The surface this binder comes to cover is a patch of β-strands and flanking loops on SpoVG, a bacterial septation protein. The binder is a nanobody of 125 residues. Every structure and outcome here is a computed prediction, and none has been tested by experiment.

The target sequence is: MNISEIRITLRDDNKLKGFASITIDNAFVIRGLKVIEGASGLFIAMPSRKRRDGTFQDIAHPINVETRELMERQVIAAYRKELQRVESGEIPPPERQGSFGGGNGDSVMEERF

The starting nanobody is: DVQLVESGGGLVNPGGSLRLSCAASGRTFSTLSMGWFRQAPGKEREFVVAISSGGIIYDAVSLEGRFTISRDNAKNTVYLQINSLRPEDTAVYYCASVDSDLGDALRSRYAYDYWGQGTLVTVSS

Here is the predicted structure of the unmutated complex.
């Protein structure tokens, strides 16, 4: 499995640092990944969907440790590059977000990535 | 810093019920998202259920609705009601918190900054 493209949308927030999408083998895209500042550093949350019975289920996720670690390393690296572009002035910084006014909690149901 | 203290664990028979409590202190409780995790011997810490600061509940699909979270902001306490207990529910149960909503990422143990010491639930076989 080869991640051929990663797109980052930065957030001005202390925990939810941004959203990501990944393209696999130039052929398949997964949207709605979250870049989060956890207790032990950055980590990536996979997209999920709320079912009619109220439970949440992953839309997509790695099924082995090697794939999970590879994906996390590459997405986090892309996040840091995007952050560096903001810090260098190449792109404008993200707009400020409220502490409790984040998204809907459903990461995949957004139509635009 | 947030301090979390779980209570209510113990030995129960299969099919029984148990209510765990987690008292939080150190920050404004209403801004915290709260989660319950469990760890059986030799296994990774597993997500059970979470409630965001905004009151949205995130359940583990595999637990079939047997685990219900609620919060009492006046008492700075979150609860875990466990019904229809099975021997495979035997684990140390941990309360966790983070001062952010984070949505469905609350299902990840990595999202949480503060953890309690855990309370043991043993379901007899």
């Amino acid at each position: 499995m080869n991640i051929s493209e990663i797109r980052i949308t930065l957030r001005d927030d202390n925990k939810l640092k941004g959203f990501a999408s990944i393209t696999i083998d130039n052929a398949f895209v997964i949207r709605g990944l979250k870049v989060i500042e956890g207790a032990s550093g950055l980590f990536i949350a996979m997209p999920s969907r709320k079912r009619r019975d109220g439970t949440f289920q992953d839309i997509a996720h790695p099924i082995n440790v090697e794939t999970r670690e590879l994906m996390e390393r590459q997405v986090i690296a892309a996040y840091r590059k995007e952050l560096q572009r903001v810090e260098s002035g190449e792109i404008p910084p993200p707009e400020r977000q409220g502490s409790f006014g984040g998204g809907n909690g459903d990461s995949v149901m957004e139509e635009r990535f | 810093d947030v301090q979390l203290v779980e209570s209510g664990g113990g030995l129960v028979n299969p099919g029984g019920s148990l209510r765990l409590s987690c008292a939080a202190s150190g920050r404004t409780f209403s801004t915290l998202s709260m989660g319950w995790f469990r760890q059986a011997p030799g296994k990774e810490r597993e997500f059970v259920v979470a409630i965001s600061s905004g009151g949205i509940i995130y359940d583990a699909v595999s637990l079939e609705g047997r685990f219900t979270i609620s919060r009492d902001n006046a008492k700075n306490t979150v609860y875990l009601q466990i019904n229809s207990l099975r021997p495979e529910d035997t684990a140390v149960y941990y309360c966790a918190s983070v001062d952010s909503d984070l949505g469905d990422a609350l299902r990840s143990r990595y999202a949480y900054d503060y953890w309690g010491q855990g309370t043991l639930v043993t379901v007899s076989s």

Residues are numbered sequentially along each chain, without an antibody numbering scheme. Each mutant is made from the best design so far, called the incumbent, and compared with it. All changes are in the binder.

What would you expect if S53D/D104E were applied to the starting design? Ser53 is in CDR2 and Asp104 in CDR3, and since this design has no reliable pose on the target, neither has known partners. Expect weaker binding, likely. The mutant, with an added negative charge and a longer acidic side chain, finds no reliable pose either. There are no contacts to explain the result, and the starting design stays.

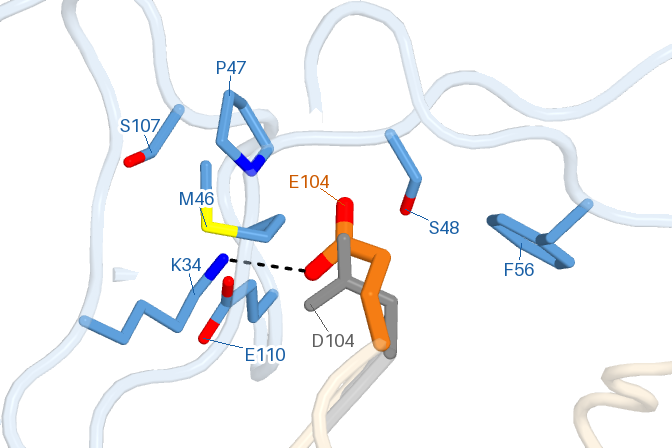
D104E is shown with target Lys34, Met46, Pro47 and Ser48, the old side chain in gray, the new one in orange and target residues in blue. Each close-up shows one of several predicted models, with close polar atoms joined by dashes; the text follows the consensus of the predictions, so the two can differ.

True or false: S100R, at a CDR3 serine with no established contacts, would cost the binder some of its predicted binding. True, binding is predicted to fall. Arginine is much longer than serine and positively charged, but the placement remains too uncertain to say whether either property is to blame. The change is dropped.

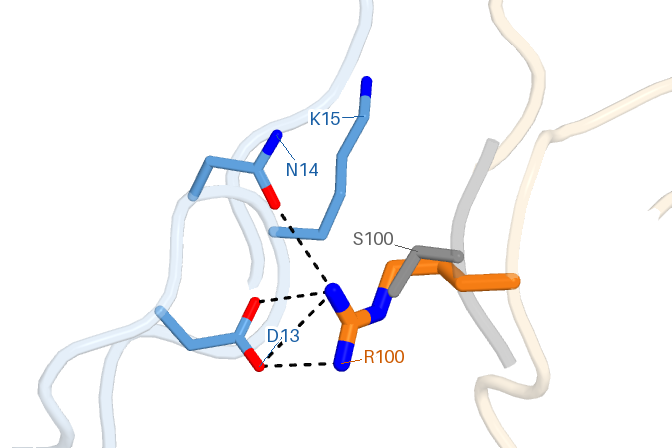
S100R is shown with target Asp13, Asn14 and Lys15.

Is the D104N mutant, which turns the still unplaced CDR3 aspartate into an amide, predicted to be worse at binding than the incumbent? No, it is predicted to be better, and it becomes the incumbent. A credible pose now appears. The binder's Asn104 hydrogen-bonds to target Lys34 and Ser48 and to the backbone of Met46. It also lies against target Ser48 and Asp106, and its own backbone hydrogen-bonds to that aspartate.

Asparagine is about the size of aspartate, but it is neutral and its side chain can donate hydrogen bonds as well as accept them. That probably suits a polar site where an acid would sit uncomfortably close to target Asp106.

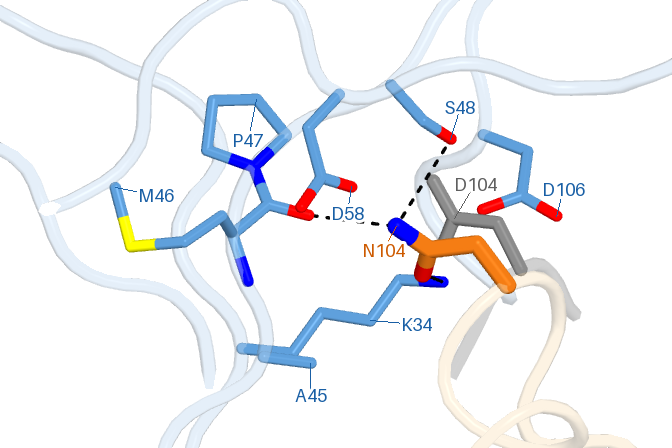
D104N is shown with target Lys34, Met46, Ser48 and Asp106.

Does L102I give better predicted affinity than the incumbent has? Leu102, in CDR3, rests against target Lys15 and Leu16, and its backbone hydrogen-bonds to Lys34. Yes, the predicted affinity is better, and the change is carried forward with D104N. Ile102 keeps those contacts and also reaches target Ile36. Elsewhere, the binder's Tyr58 gains a hydrogen bond to the target's own Asn104. Isoleucine branches closer to the backbone than leucine does, which seems to fit the hydrophobic surface of Leu16 and Ile36 more closely.

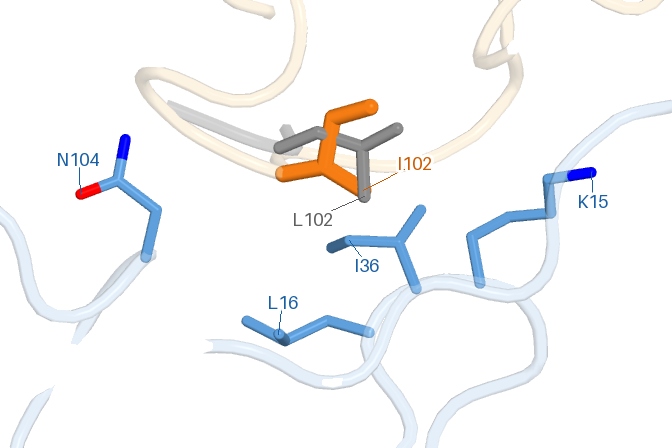
L102I is shown with target Lys15, Leu16 and Ile36.

Is the G103Y/Y110D mutant predicted to bind more strongly? In CDR3, Gly103 only grazes target Lys34, Asn104 and Asp106, while Tyr110 lies against target Phe43 and makes a backbone-to-backbone hydrogen bond with Ala39. No, it appears to bind much more weakly, and it is discarded. The pose is no longer reliable. A ring at 103 may crowd the loop, and a short acid at 110 may be a poor neighbor for Phe43, but this pair cannot separate the two effects.

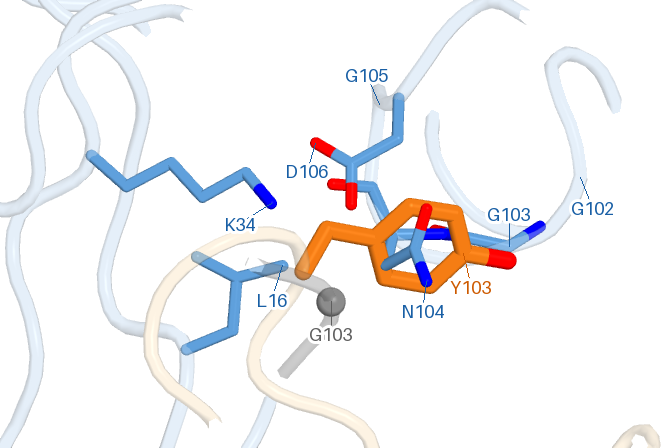
G103Y, laid onto the earlier design's pose, is shown with target Leu16, Lys34, Asn104 and Asp106.

What would you expect from S100L/N104S? The binder's Ser100 hydrogen-bonds to target Asp13 and touches Lys15, and its Asn104 bonds to target Lys34, Met46, Ser48 and Asp106. Expect far weaker binding, so the incumbent stays. No dependable pose survives. Leucine has no hydroxyl to offer Asp13, and serine is probably too short to span the partners of asparagine. Either loss, or both, could be responsible.

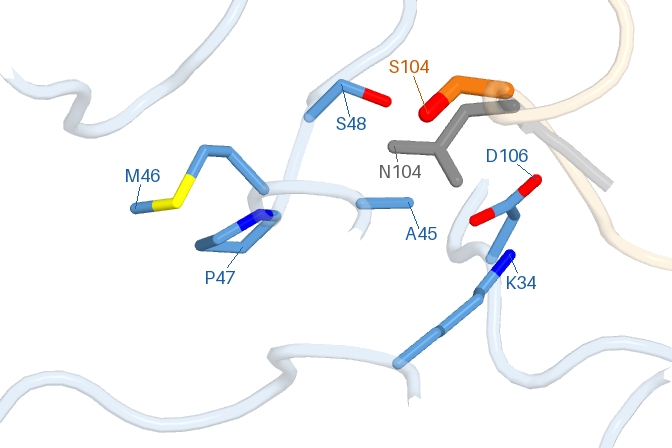
N104S, laid onto the earlier design's pose, is shown with target Lys34, Met46, Ser48 and Asp106.

True or false: D101F would cost predicted binding, given that Asp101 in CDR3 touches and hydrogen-bonds to the target's Asn104. True, the predicted loss is large, and Asp101 is kept. The mutant cannot be placed with confidence. Phenylalanine cannot replace the side-chain hydrogen bond, and its bulky nonpolar ring probably suits this polar target loop poorly.

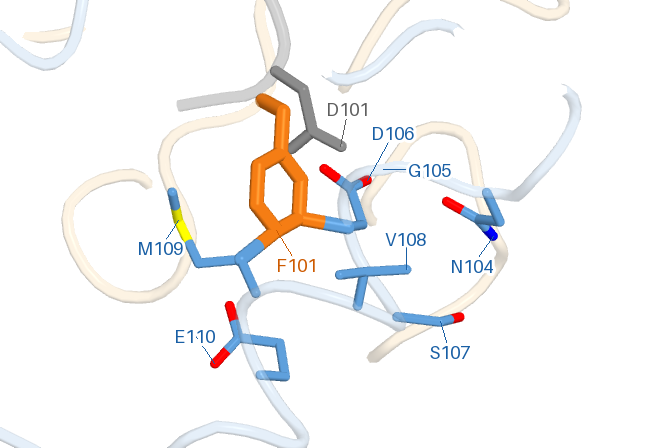
D101F is shown with the target stretch from Asn104 to Glu110.

Is the I57L mutant predicted to bind worse than the incumbent? Ile57, in CDR2, just brushes target Gly54 and Phe56. Yes, it is predicted to be worse, and Ile57 remains. Leu57 brushes the same residues, so the contacts do not explain the difference. An effect on the shape of CDR2 is possible, though nothing here demonstrates it.

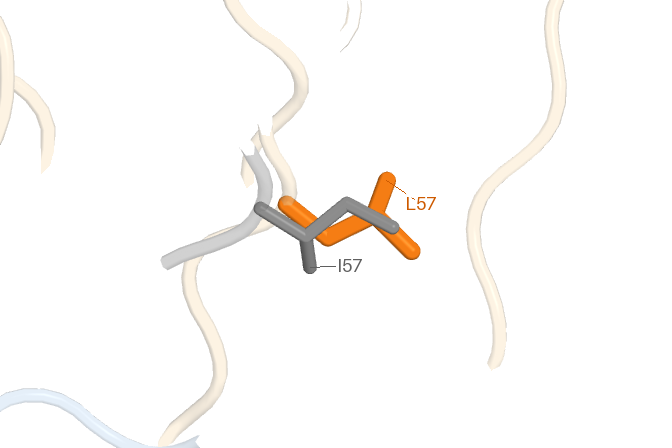
I57L is shown with no target residue close enough to be drawn.

Does N104V improve predicted affinity? It replaces the binder asparagine that bonds to target Lys34, Met46, Ser48 and Asp106. No, the predicted affinity is far poorer, and the change is rejected. The pose becomes uncertain. Valine is similar in bulk but has no side-chain donor or acceptor. Together with the preference for asparagine over aspartate, this suggests that the site needs a neutral hydrogen-bonding group and that filling the space is not enough.

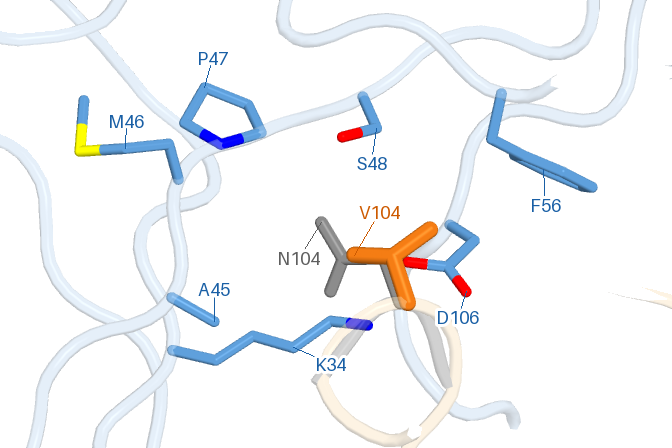
N104V is shown with target Lys34, Met46, Ser48 and Asp106.

Is Y58S/G103E predicted to bind more strongly? Tyr58, in CDR2, lies against target Phe56 and Asp106 and hydrogen-bonds to target Asn104 and Asp106, while Gly103 skims target Lys34, Asn104 and Asp106. No, it appears to bind far more weakly, and neither change is kept. The mutant has no trustworthy pose. Serine retains a hydroxyl but lacks the ring and reach of tyrosine, and glutamate adds bulk and negative charge near target Asp106. Their separate contributions are unknown.

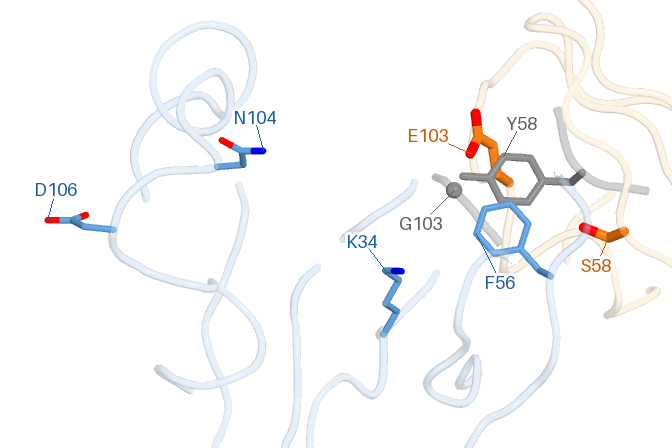
Y58S/G103E is shown with target Lys34, Phe56, Asn104 and Asp106.

What would you expect if I102P/Y112S were applied? In CDR3, Ile102 nestles against target Lys15, Leu16 and Ile36 with a backbone hydrogen bond to Lys34, and Tyr112 makes only glancing contact with target Ala39. Expect much weaker binding, leaving the incumbent in place. No reliable pose is found. Proline constrains the backbone and removes its NH group, making it a plausible cause, but the loss of the ring at 112 may also contribute.

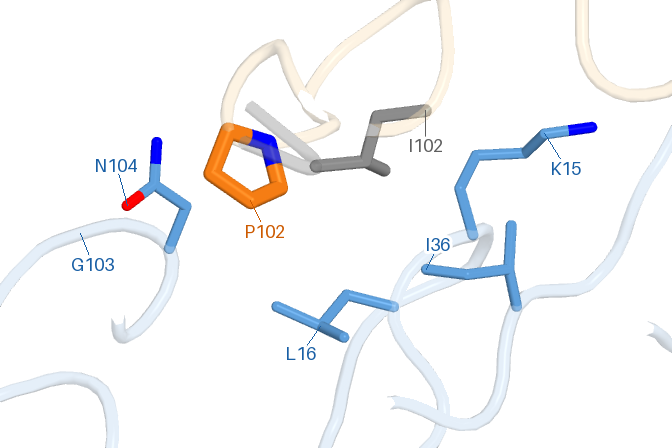
I102P, laid onto the earlier design's pose, is shown with target Lys15, Leu16 and Ile36.

True or false: I57V/V98H would cost some predicted binding, when Ile57 hardly meets target Gly54 and Phe56 and Val98, in CDR3, leans on target Lys15. True, much of the predicted binding is lost, and the mutant is set aside. Its placement is uncertain. Histidine may be too large or too polar for the spot beside Lys15. However, position 57 has already proved sensitive to a conservative change, so the valine cannot be assumed harmless.

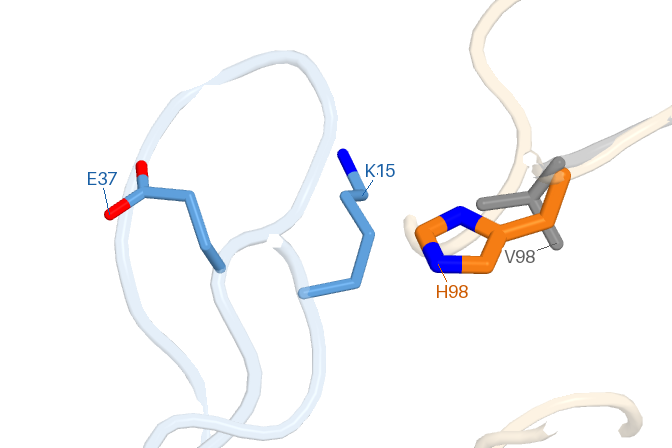
V98H, laid onto the earlier design's pose, is shown with target Lys15 and Glu37.

Is I102A, which shortens the side chain touching target Lys15, Leu16 and Ile36, predicted to be worse than the incumbent? Yes, it is predicted to be far worse, and Ile102 stays. The mutant has no settled pose. Alanine could still make the backbone hydrogen bond to target Lys34, so the likely loss is hydrophobic packing. Leucine supports a pose and isoleucine improves on it, whereas a methyl group seems too small.

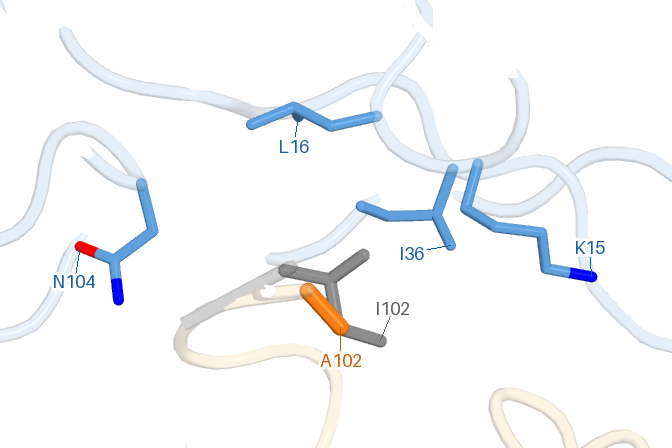
I102A, laid onto the earlier design's pose, is shown with target Lys15, Leu16 and Ile36.

Does G103H give better predicted affinity, at a glycine that lightly touches target Lys34, Asn104 and Asp106? No, the predicted affinity is much poorer, and the glycine is retained. The pose is no longer dependable, and this time the change at 103 acts alone. The binder may have no room for a large side chain here, or may need the backbone freedom of glycine. Either reading also fits the mutants carrying tyrosine and glutamate.

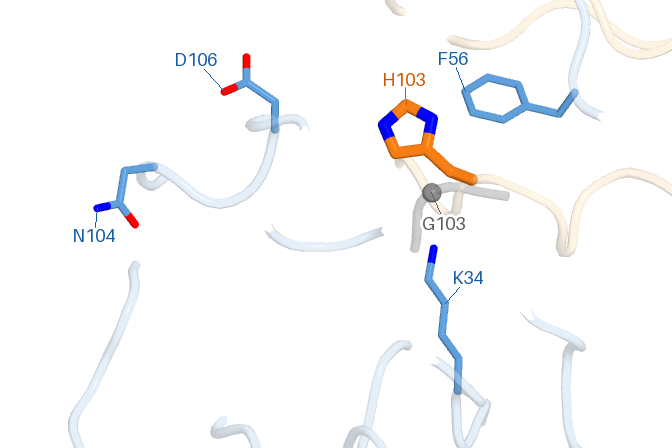
G103H is shown with target Lys34, Phe56, Asn104 and Asp106.

Is the R107S mutant predicted to bind more strongly? Arg107, in CDR3, forms a salt bridge with target Asp58. No, it appears to bind more weakly, so Arg107 is kept. The binder still has a pose, but Ser107 makes no consistent contact with the target, and the binder's Ile102 loses its packing against target Leu16. The long, positive side chain probably helps hold the loop in place as well as pairing with the acid.

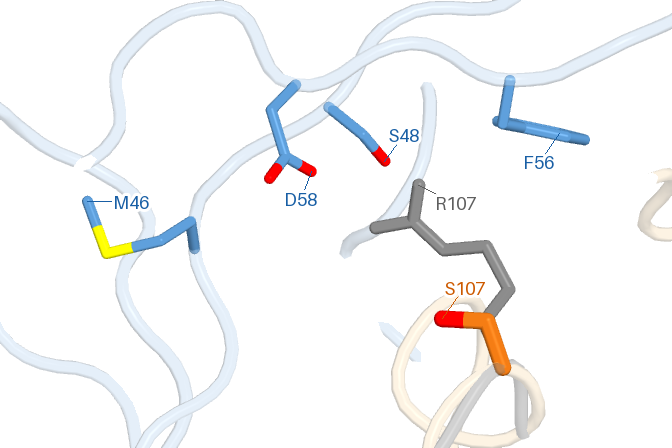
R107S is shown with target Met46, Ser48, Phe56 and Asp58.

What would you expect from Y110K/Y112H? The binder's Tyr110 rests on target Phe43 and bonds backbone to backbone with Ala39, which Tyr112 only grazes. Expect stronger binding, probably, and both changes are carried forward. Lys110 preserves the backbone bond and the contact with Phe43, presumably through its hydrocarbon stem, and His112 still only grazes Ala39. The binder's Ala105 actually loses its contact with Phe43. The contacts therefore do not account for the gain, and neither change can be credited alone.

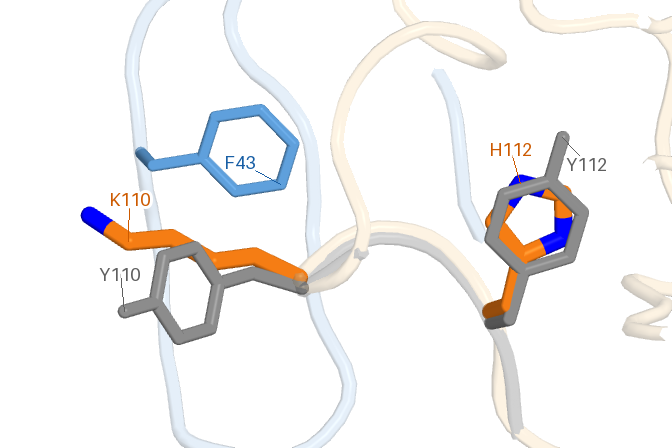
Y110K/Y112H is shown with target Phe43.

The best design overall carries L102I/D104N/Y110K/Y112H. It is predicted to bind far better than the starting design, although its interface is modelled with only moderate confidence.

Its sequence is: DVQLVESGGGLVNPGGSLRLSCAASGRTFSTLSMGWFRQAPGKEREFVVAISSGGIIYDAVSLEGRFTISRDNAKNTVYLQINSLRPEDTAVYYCASVDSDIGNALRSRKAHDYWGQGTLVTVSS

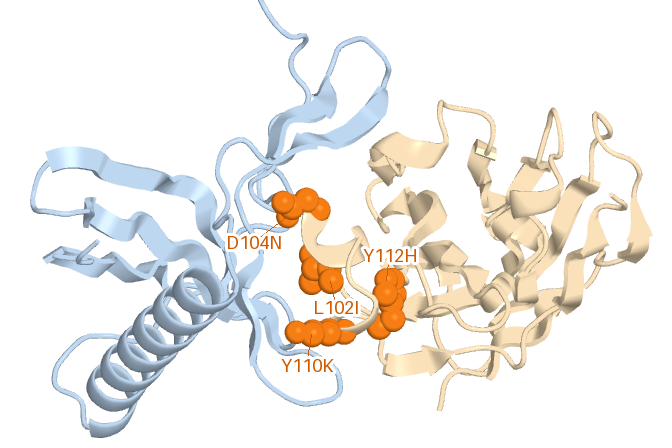
The whole final complex is shown with the target in pale blue, the binder in pale orange and the side chains that differ from the start as orange spheres.

The predictions favor an interface carried mainly by CDR3. At binder position 104 they favor a neutral amide that can bond to target Lys34, Met46 and Ser48. At 102 they favor a branched hydrophobic side chain against target Leu16 and Ile36, with isoleucine the best of those tried. Between these, glycine is preferred at 103. Asp101 supplies a polar partner for target Asn104, and Arg107 a positive one for target Asp58.

Other contacts have less direct support, because they were changed only in pairs or never tested in this pose. In the model, binder Ser100 bonds to target Asp13, Val98 touches Lys15, and Asp113 forms a salt bridge with that lysine. Binder Ser108, Lys110 and Ala111 cover target Phe43, and an aromatic ring is not required at 110. From CDR2 and the adjoining framework, Ile56 and Tyr58 lie on target Phe56, while Asp59 and Val61 meet target Thr55.

The predictions argue against an acid or valine at binder position 104, alanine at 102, a large side chain at 103, phenylalanine at 101 and loss of the arginine at 107. They also favor leaving Ile57 and Gly103 alone, even though both scarcely touch the target.